Tuning a minibinder against the C-terminal domain of Not1

The starting design was an 86-residue minibinder that laid three helices against a mostly helical face of its target, a eukaryotic protein containing the C-terminal domain of the CCR4-Not component Not1. Every structure here, and every gain, loss or tie, was computed rather than measured.

Target: MHWRYLFLNAIANQLRYPNSHTHYFSCTMLYLFAEANTEAIQEQITRVLLERLIVNRPHPWGLLITFIELIKNPAFKFWNHEFVHCAPEIEKLFQSVAQCCMGQKQAQQVMEGSGAS

Starting design: MSKEGLKAFQIFLKKILKLFDNSDDDEKAFKELVRLFKEMKKGVSDDDDEEFKEIVKDFKSALKTLKEFLKENGIDVSDDELFNDN

Folding the sequences together gives this model.
């Protein structure tokens, strides 16, 4: 629990400062999400990104791009995971962040791809 | 990034995923991360792959940050020459 979460936070620190390598750390987070064997790892990755996006204003560019790719690209099936829908407050939080990141119309389209509503 | 650098990086990430699944001990996990990082560096000849060199530098910084996070959480891992500045 401690080292995995702390490692993911250390990687996320590299996404705060735009530089020529930000895309590799972004790809690292996305790769770990896509290839993870358990939803627990996928949830931790999402939590690390979301926590930093909520706290930091204006949103750090690398974190923003990584989260947008995660929730927008259907290959990750982000909105199909149980941890996204586990509580109304959490689902509303994800919806709010998605709207801030990509606008209301596009966020609604991405969330409707889940087929749950 | 060179084909050799990209391959070494992908192998490193796959091994990190296995470590995520199999590690219960934070100090042991950190030592294994450092070992895997050194293995990734060793697998690439250091010629003109400037992009790989910068990724290695940035991951070293991330491991240094993780060491400090572990220390803040009461887990003091042994020093490694990897973290010496200079």
């Amino acid at each position: 629990m401690h080292w995995r979460y702390l490692f993911l936070n250390a990687i996320a620190n590299q996404l705060r400062y735009p530089n020529s390598h930000t895309h590799y750390f972004s790809c690292t987070m996305l790769y770990l999400f896509a290839e993870a064997n358990t939803e627990a790892i996928q949830e931790q990755i999402t939590r690390v990104l979301l926590e930093r996006l909520i706290v930091n204003r204006p949103h750090p560019w690398g974190l923003l791009i990584t989260f947008i790719e995660l929730i927008k690209n259907p290959a990750f099936k982000f909105w199909n995971h149980e941890f996204v829908h586990c509580a109304p407050e959490i689902e509303k939080l994800f919806q709010s962040v998605a709207q801030c990141c990509m606008g209301q119309k596009q966020a609604q389209q991405v969330m409707e791809g889940s087929g749950a509503s | 990034m060179s084909k050799e650098g990209l391959k070494a990086f992908q192998i490193f990430l796959k091994k990190i995923l296995k470590l995520f699944d199999n590690s219960d001990d934070d100090e042991k996990a950190f030592k294994e991360l450092v070992r895997l990082f050194k293995e990734m560096k060793k697998g690439v000849s250091d010629d003109d792959d400037e992009e790989f060199k910068e990724i290695v530098k940035d991951f070293k910084s991330a491991l240094k940050t993780l060491k400090e996070f572990l220390k803040e959480n009461g887990i003091d891992v042994s020093d490694d020459e990897l973290f010496n500045d200079n």

On the binder's first helix, Phe20 nestled among the target's Trp3, Arg4, Phe7, Leu8, Leu32 and Ile41, while Leu13 and Leu17 covered the target stretch from Thr28 to Glu35. The second helix met the target's Trp3 and Phe7. The third ran from the target's Tyr24, His21 and Phe25 across to its Ala10 and Leu6. Each new design was built on the running best, initially this one.

1. The A62T variant's affinity was estimated to be higher than that of the starting design. On the third helix, Ala62 had touched only the target's Ala10. Threonine also reached the target's Ile11, which binder Phe59 let go, and hydrogen-bonded to target Gln14, as did the backbone of binder Asp58. Having both a methyl and a hydroxyl probably suited this partly polar spot. The change was kept.

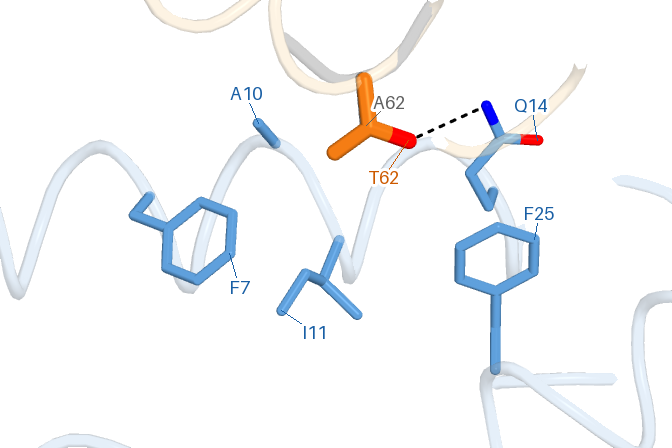
A62T beside target Ala10, Ile11 and Gln14, with the old side chain gray, the new one orange and the target's residues blue. Here and below, any dashes link polar atoms that lie close in one sampled model; the text follows the consensus of the predictions, so the two can differ.

2. According to the prediction, L17Y/L33F bound far worse than the running best. Binder Leu17 had rested on the target's Tyr31, Leu32 and Glu35, and Leu33, on the second helix, on its Trp3 and Phe7. The variant could not be placed reliably. Either ring may have been too bulky, and both changes were dropped.

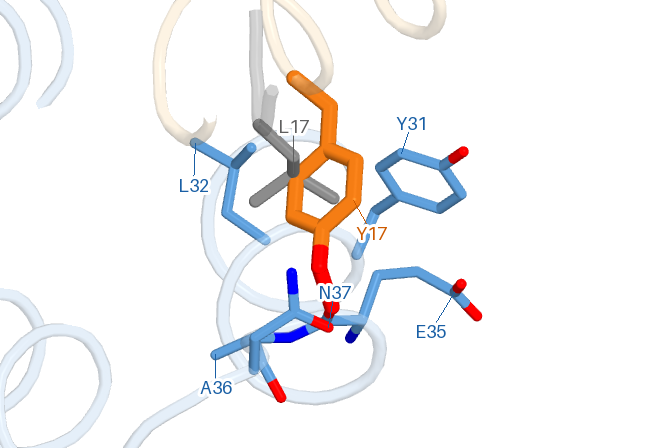
L17Y with target Tyr31, Leu32 and Glu35.

3. In the D26P variant, the modelled bond with the target was stronger than in the running best. Proline gave up Asp26's hydrogen bond to the backbone of target Trp3 but stayed against that residue. Binder Ser23 gained a backbone hydrogen bond to the same tryptophan, and binder Phe20 and Asn73 picked up target Leu8 and Leu6, respectively. Proline may have steadied the start of the second helix. It was carried forward.

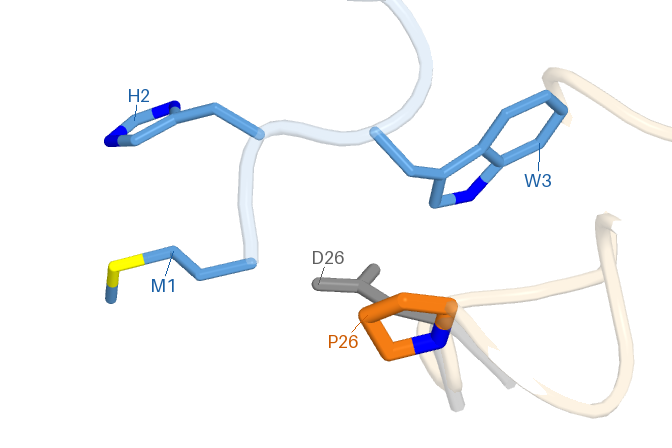
D26P with target Met1, His2 and Trp3.

4. L66I appeared to leave predicted affinity far lower. On the third helix, Leu66 had lain against the target's Leu6 and Phe7, whereas isoleucine yielded no trustworthy binding arrangement. Its branch next to the backbone may have fitted this helical site poorly, so leucine stayed.

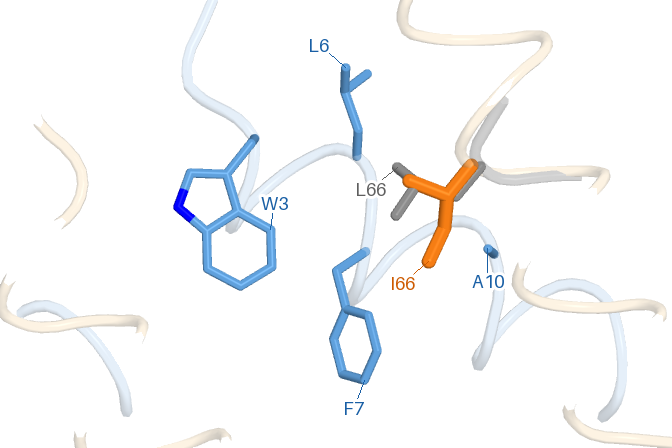
L66I with target Trp3, Leu6, Phe7 and Ala10.

5. The D21E variant's affinity was estimated to be close to that of the running best. Asp21, late in the first helix, hydrogen-bonded to the target's Asn37. The longer glutamate also leaned on that residue and bonded to its backbone, but competition from water may have offset any benefit. The change was not kept.

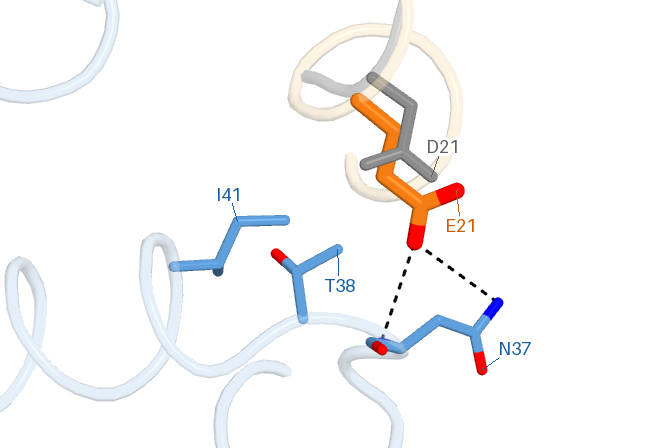
D21E with target Asn37, Thr38 and Ile41.

6. By the prediction, F9I bound much like the running best. Phe9, on the first helix, had only grazed the target's Tyr24 and Thr28. Isoleucine made no lasting contact, while binder Thr62 gained one with target Phe7. There was apparently little to lose here, and Phe9 remained.

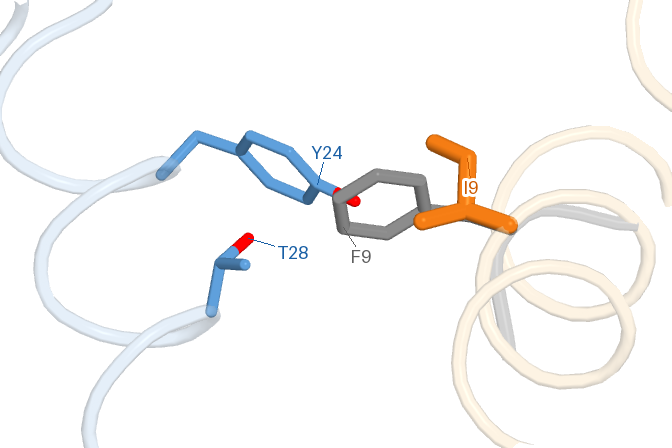
F9I with target Tyr24 and Thr28.

7. With L33M, computed binding was weaker than in the running best. Methionine touched the same target residues as leucine, Trp3 and Phe7, so the contacts did not explain the loss. Holding a more flexible side chain still may have carried a cost. Leucine was retained.

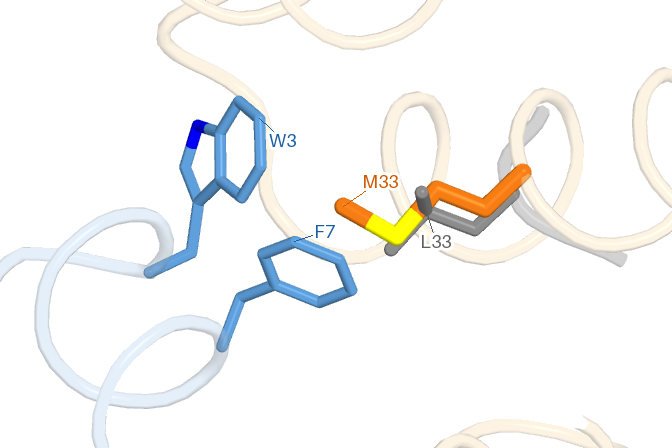
L33M with target Trp3 and Phe7.

8. D58A/L66F seemed to leave predicted affinity higher. On the third helix, Ala58 traded aspartate's hydrogen bond to target His21 for nonpolar contact with it, while keeping the contact with target Phe25 and the backbone bond to target Gln14. Phe66 held the target's Leu6 and Phe7 and added its Trp3. Elsewhere, binder Phe9 settled on target Tyr24, while binder Leu33 and Glu54 lost target Trp3 and His21, respectively. This design alone could not apportion the credit, and both changes were carried forward.

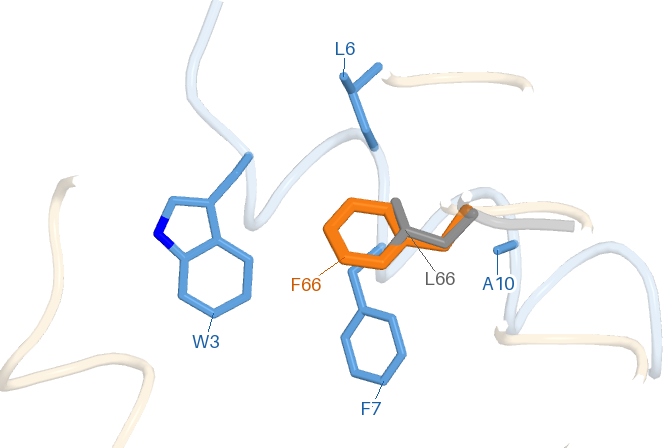
L66F with target Trp3, Leu6, Phe7 and Ala10.

9. The estimated affinity of I55L was near that of the running best. Ile55, on the third helix, had touched the target's Tyr24, and leucine reached its Phe25 as well. The wider hydrophobic contact brought no evident benefit, and the change was set aside.

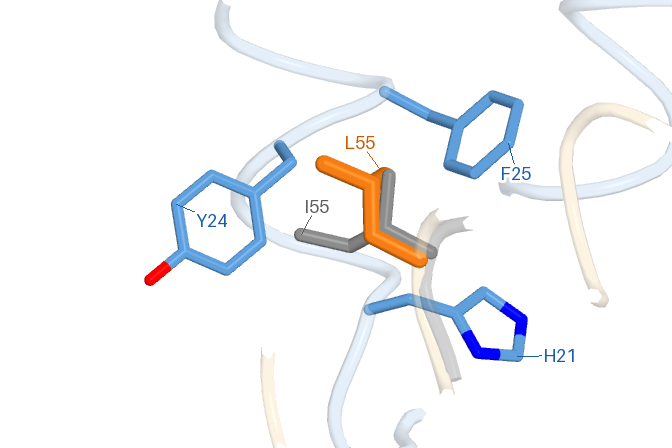
I55L with target His21, Tyr24 and Phe25.

10. According to the prediction, D21E, tried again on the updated binder, bound about as well as the running best. Both acids hydrogen-bonded to the target's Asn37 and rested against it, so the extra length seemed to add nothing. Aspartate stayed.

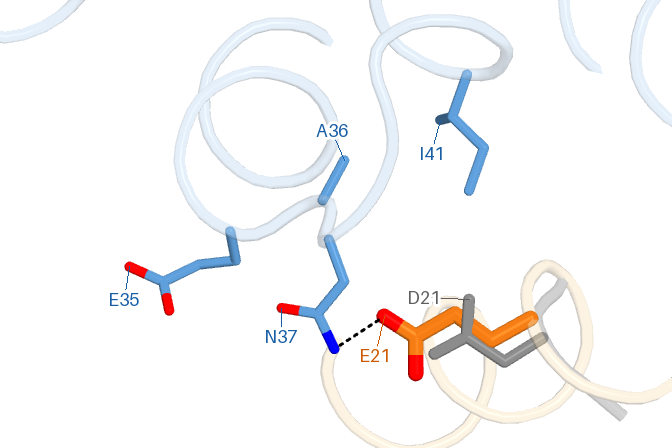
D21E with target Glu35, Ala36, Asn37 and Ile41.

11. In the A58Q variant, the modelled bond was about as strong as in the running best. Glutamine preserved alanine's contacts with the target's Gln14, His21 and Phe25 and added a side-chain hydrogen bond to that Gln14. The cost of ordering a longer side chain may have cancelled the new bond. Alanine remained.

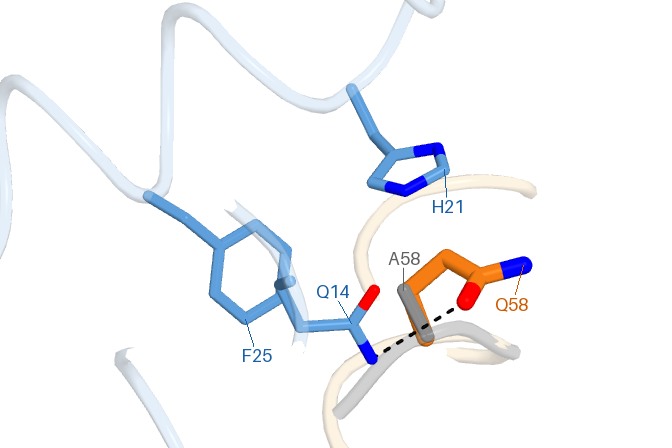
A58Q with target Gln14, His21 and Phe25.

12. I55A appeared to leave predicted affinity where it was. Alanine still touched the target's Tyr24. Binder Glu51 left that tyrosine, losing its hydrogen bond, for target Ser20, while binder Phe52 met the tyrosine and binder Phe59 reached target Thr28. These neighbours may have compensated for the smaller side chain. The change was not adopted.

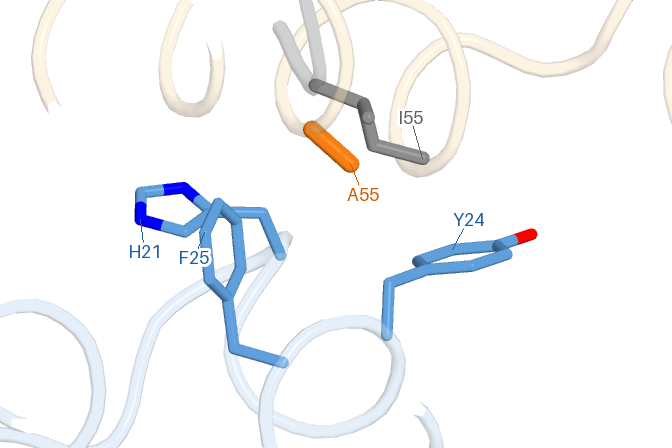
I55A with target His21, Tyr24 and Phe25.

13. The F20L variant's affinity was estimated to be similar to that of the running best. Leucine kept the target's Trp3, Arg4 and Leu32, including the backbone hydrogen bond to Arg4, but lost its Phe7, Leu8 and Ile41. A smaller hydrophobic side chain apparently sufficed, despite the ring's wider reach. Phe20 stayed in the binder.

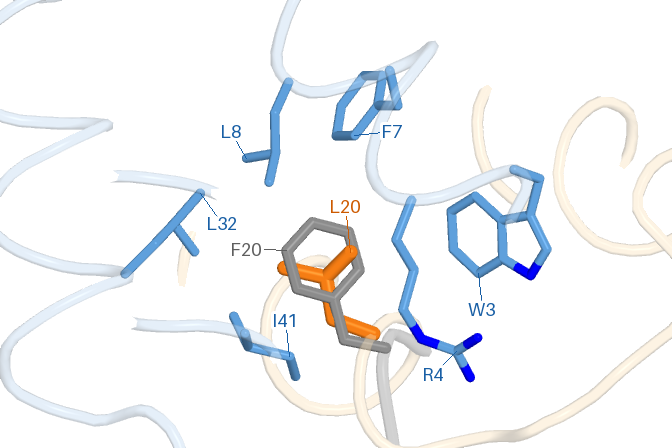
F20L with target Trp3, Arg4, Phe7, Leu8, Leu32 and Ile41.

14. The prediction had S23Y binding no differently from the running best. In the loop after the binder's first helix, serine and tyrosine made the same backbone hydrogen bonds to the target's Trp3 and Arg4, which probably explained why the side chain mattered little. Serine was retained.

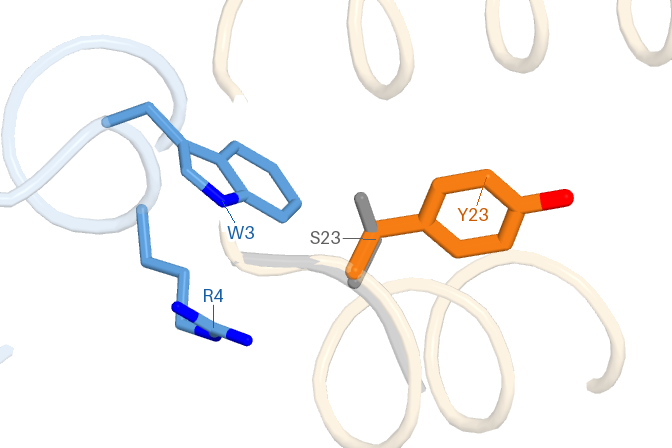
S23Y with target Trp3 and Arg4.

15. With N73M, computed binding was about as strong as in the running best. Asn73, on the third helix, had rested on the target's Leu6, whereas methionine only brushed its Met1 and Leu6. Target Arg4 also lost a backbone hydrogen bond from binder Ser23 and a salt bridge with binder Asp24, suggesting that these were dispensable. The change was not kept.

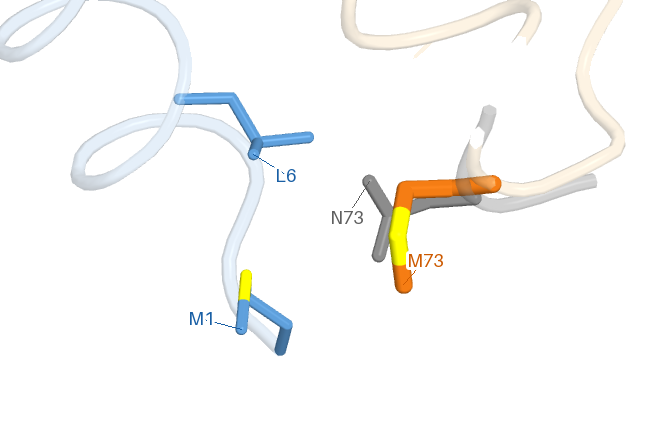
N73M with target Met1 and Leu6.

16. L17R/F66I seemed to leave predicted affinity far lower. Arg17 kept leucine's contacts with the target's Tyr31, Leu32 and Glu35 but brought charge to a largely hydrophobic patch. Ile66 held target Phe7 and gained Ala10 while losing Trp3 and Leu6. The binder loop's links to target Arg4 also went, and binder Phe59 replaced Thr62 against target Ile11. Design 4 made isoleucine a likely contributor, though arginine could have hurt too. Both were discarded.

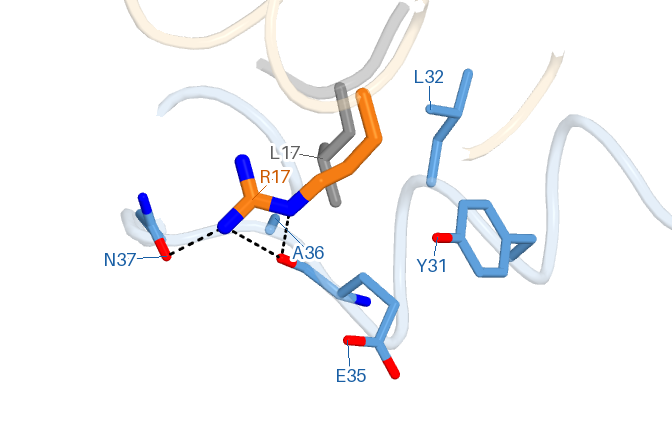
L17R with target Tyr31, Leu32 and Glu35.

17. The estimated affinity of D21N was close to that of the running best. Asparagine no longer lay against the target's Asn37 but still hydrogen-bonded to it, so a negative charge seemed unnecessary here. The running best was unchanged.

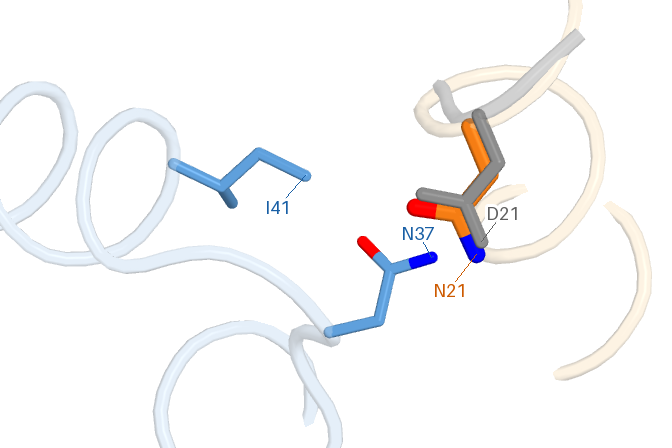
D21N with target Asn37 and Ile41.

18. According to the prediction, F20V/F59K bound far worse than the running best. Binder Phe20 had filled the patch around the target's Trp3, Phe7 and Leu32, and Phe59, on the third helix, had met its Phe25. No dependable complex emerged for the variant. Valine may have been too short, or lysine's charge costly to bury, but the effects could not be separated. Neither change was kept.

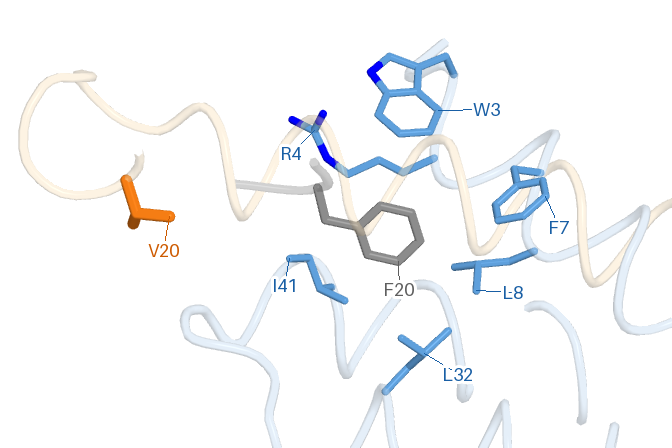
F20V laid onto the earlier design's pose, with target Trp3, Arg4, Phe7, Leu8, Leu32 and Ile41.

19. In the F66L variant, the modelled bond was about as strong as in the running best. Leucine kept the target's Leu6 and Phe7 but lost its Trp3, which binder Leu33 regained, and binder Leu70 met target Leu6. Because this undid half of design 8 at no clear cost, D58A was probably the main source of that gain. Phe66 remained.

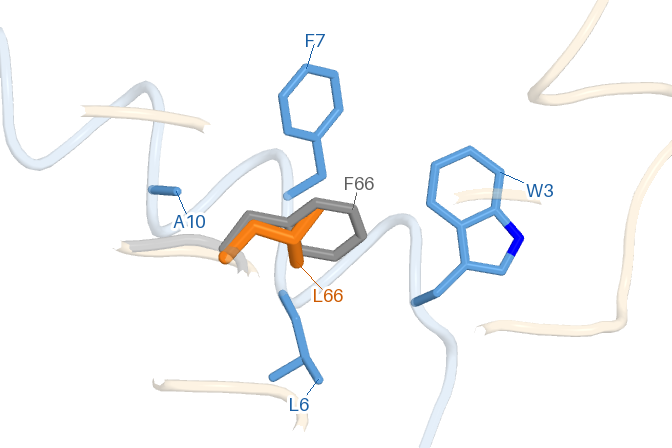
F66L with target Trp3, Leu6, Phe7 and Ala10.

The best design overall was D26P/D58A/A62T/L66F, which was predicted to bind far better than the start and had a confidently modelled interface.

Final design: MSKEGLKAFQIFLKKILKLFDNSDDPEKAFKELVRLFKEMKKGVSDDDDEEFKEIVKAFKSTLKTFKEFLKENGIDVSDDELFNDN

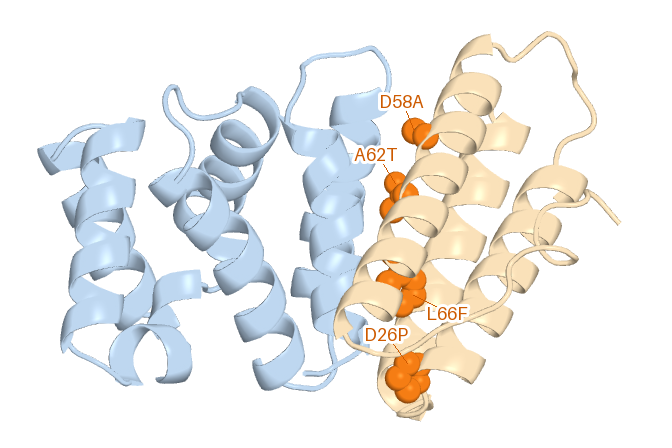
The whole final complex, with the target pale blue, the binder pale orange and the side chains that differ from the start as orange spheres.

For this target, the predictions favored a hydrophobic binder face, with positions 17, 20, 33, 59 and 66 covering the target's Trp3, Leu6, Phe7, Phe25 and Leu32. Leucine or phenylalanine served at 20 and 66, and leucine did best at 33. Around that core, they favored threonine at 62 beside target Gln14, proline at 26 against target Trp3, and apparently an uncharged residue at 58, either alanine or glutamine. Binder positions 9, 21, 23, 55 and 73 tolerated the changes tried, and extra contacts alone were a poor guide to predicted affinity.

The predictions argued against isoleucine at 66 and methionine at 33. On the less certain evidence of paired changes, they also disfavored aromatic rings at 17 and 33, positive charge at 17 or 59, and valine at 20.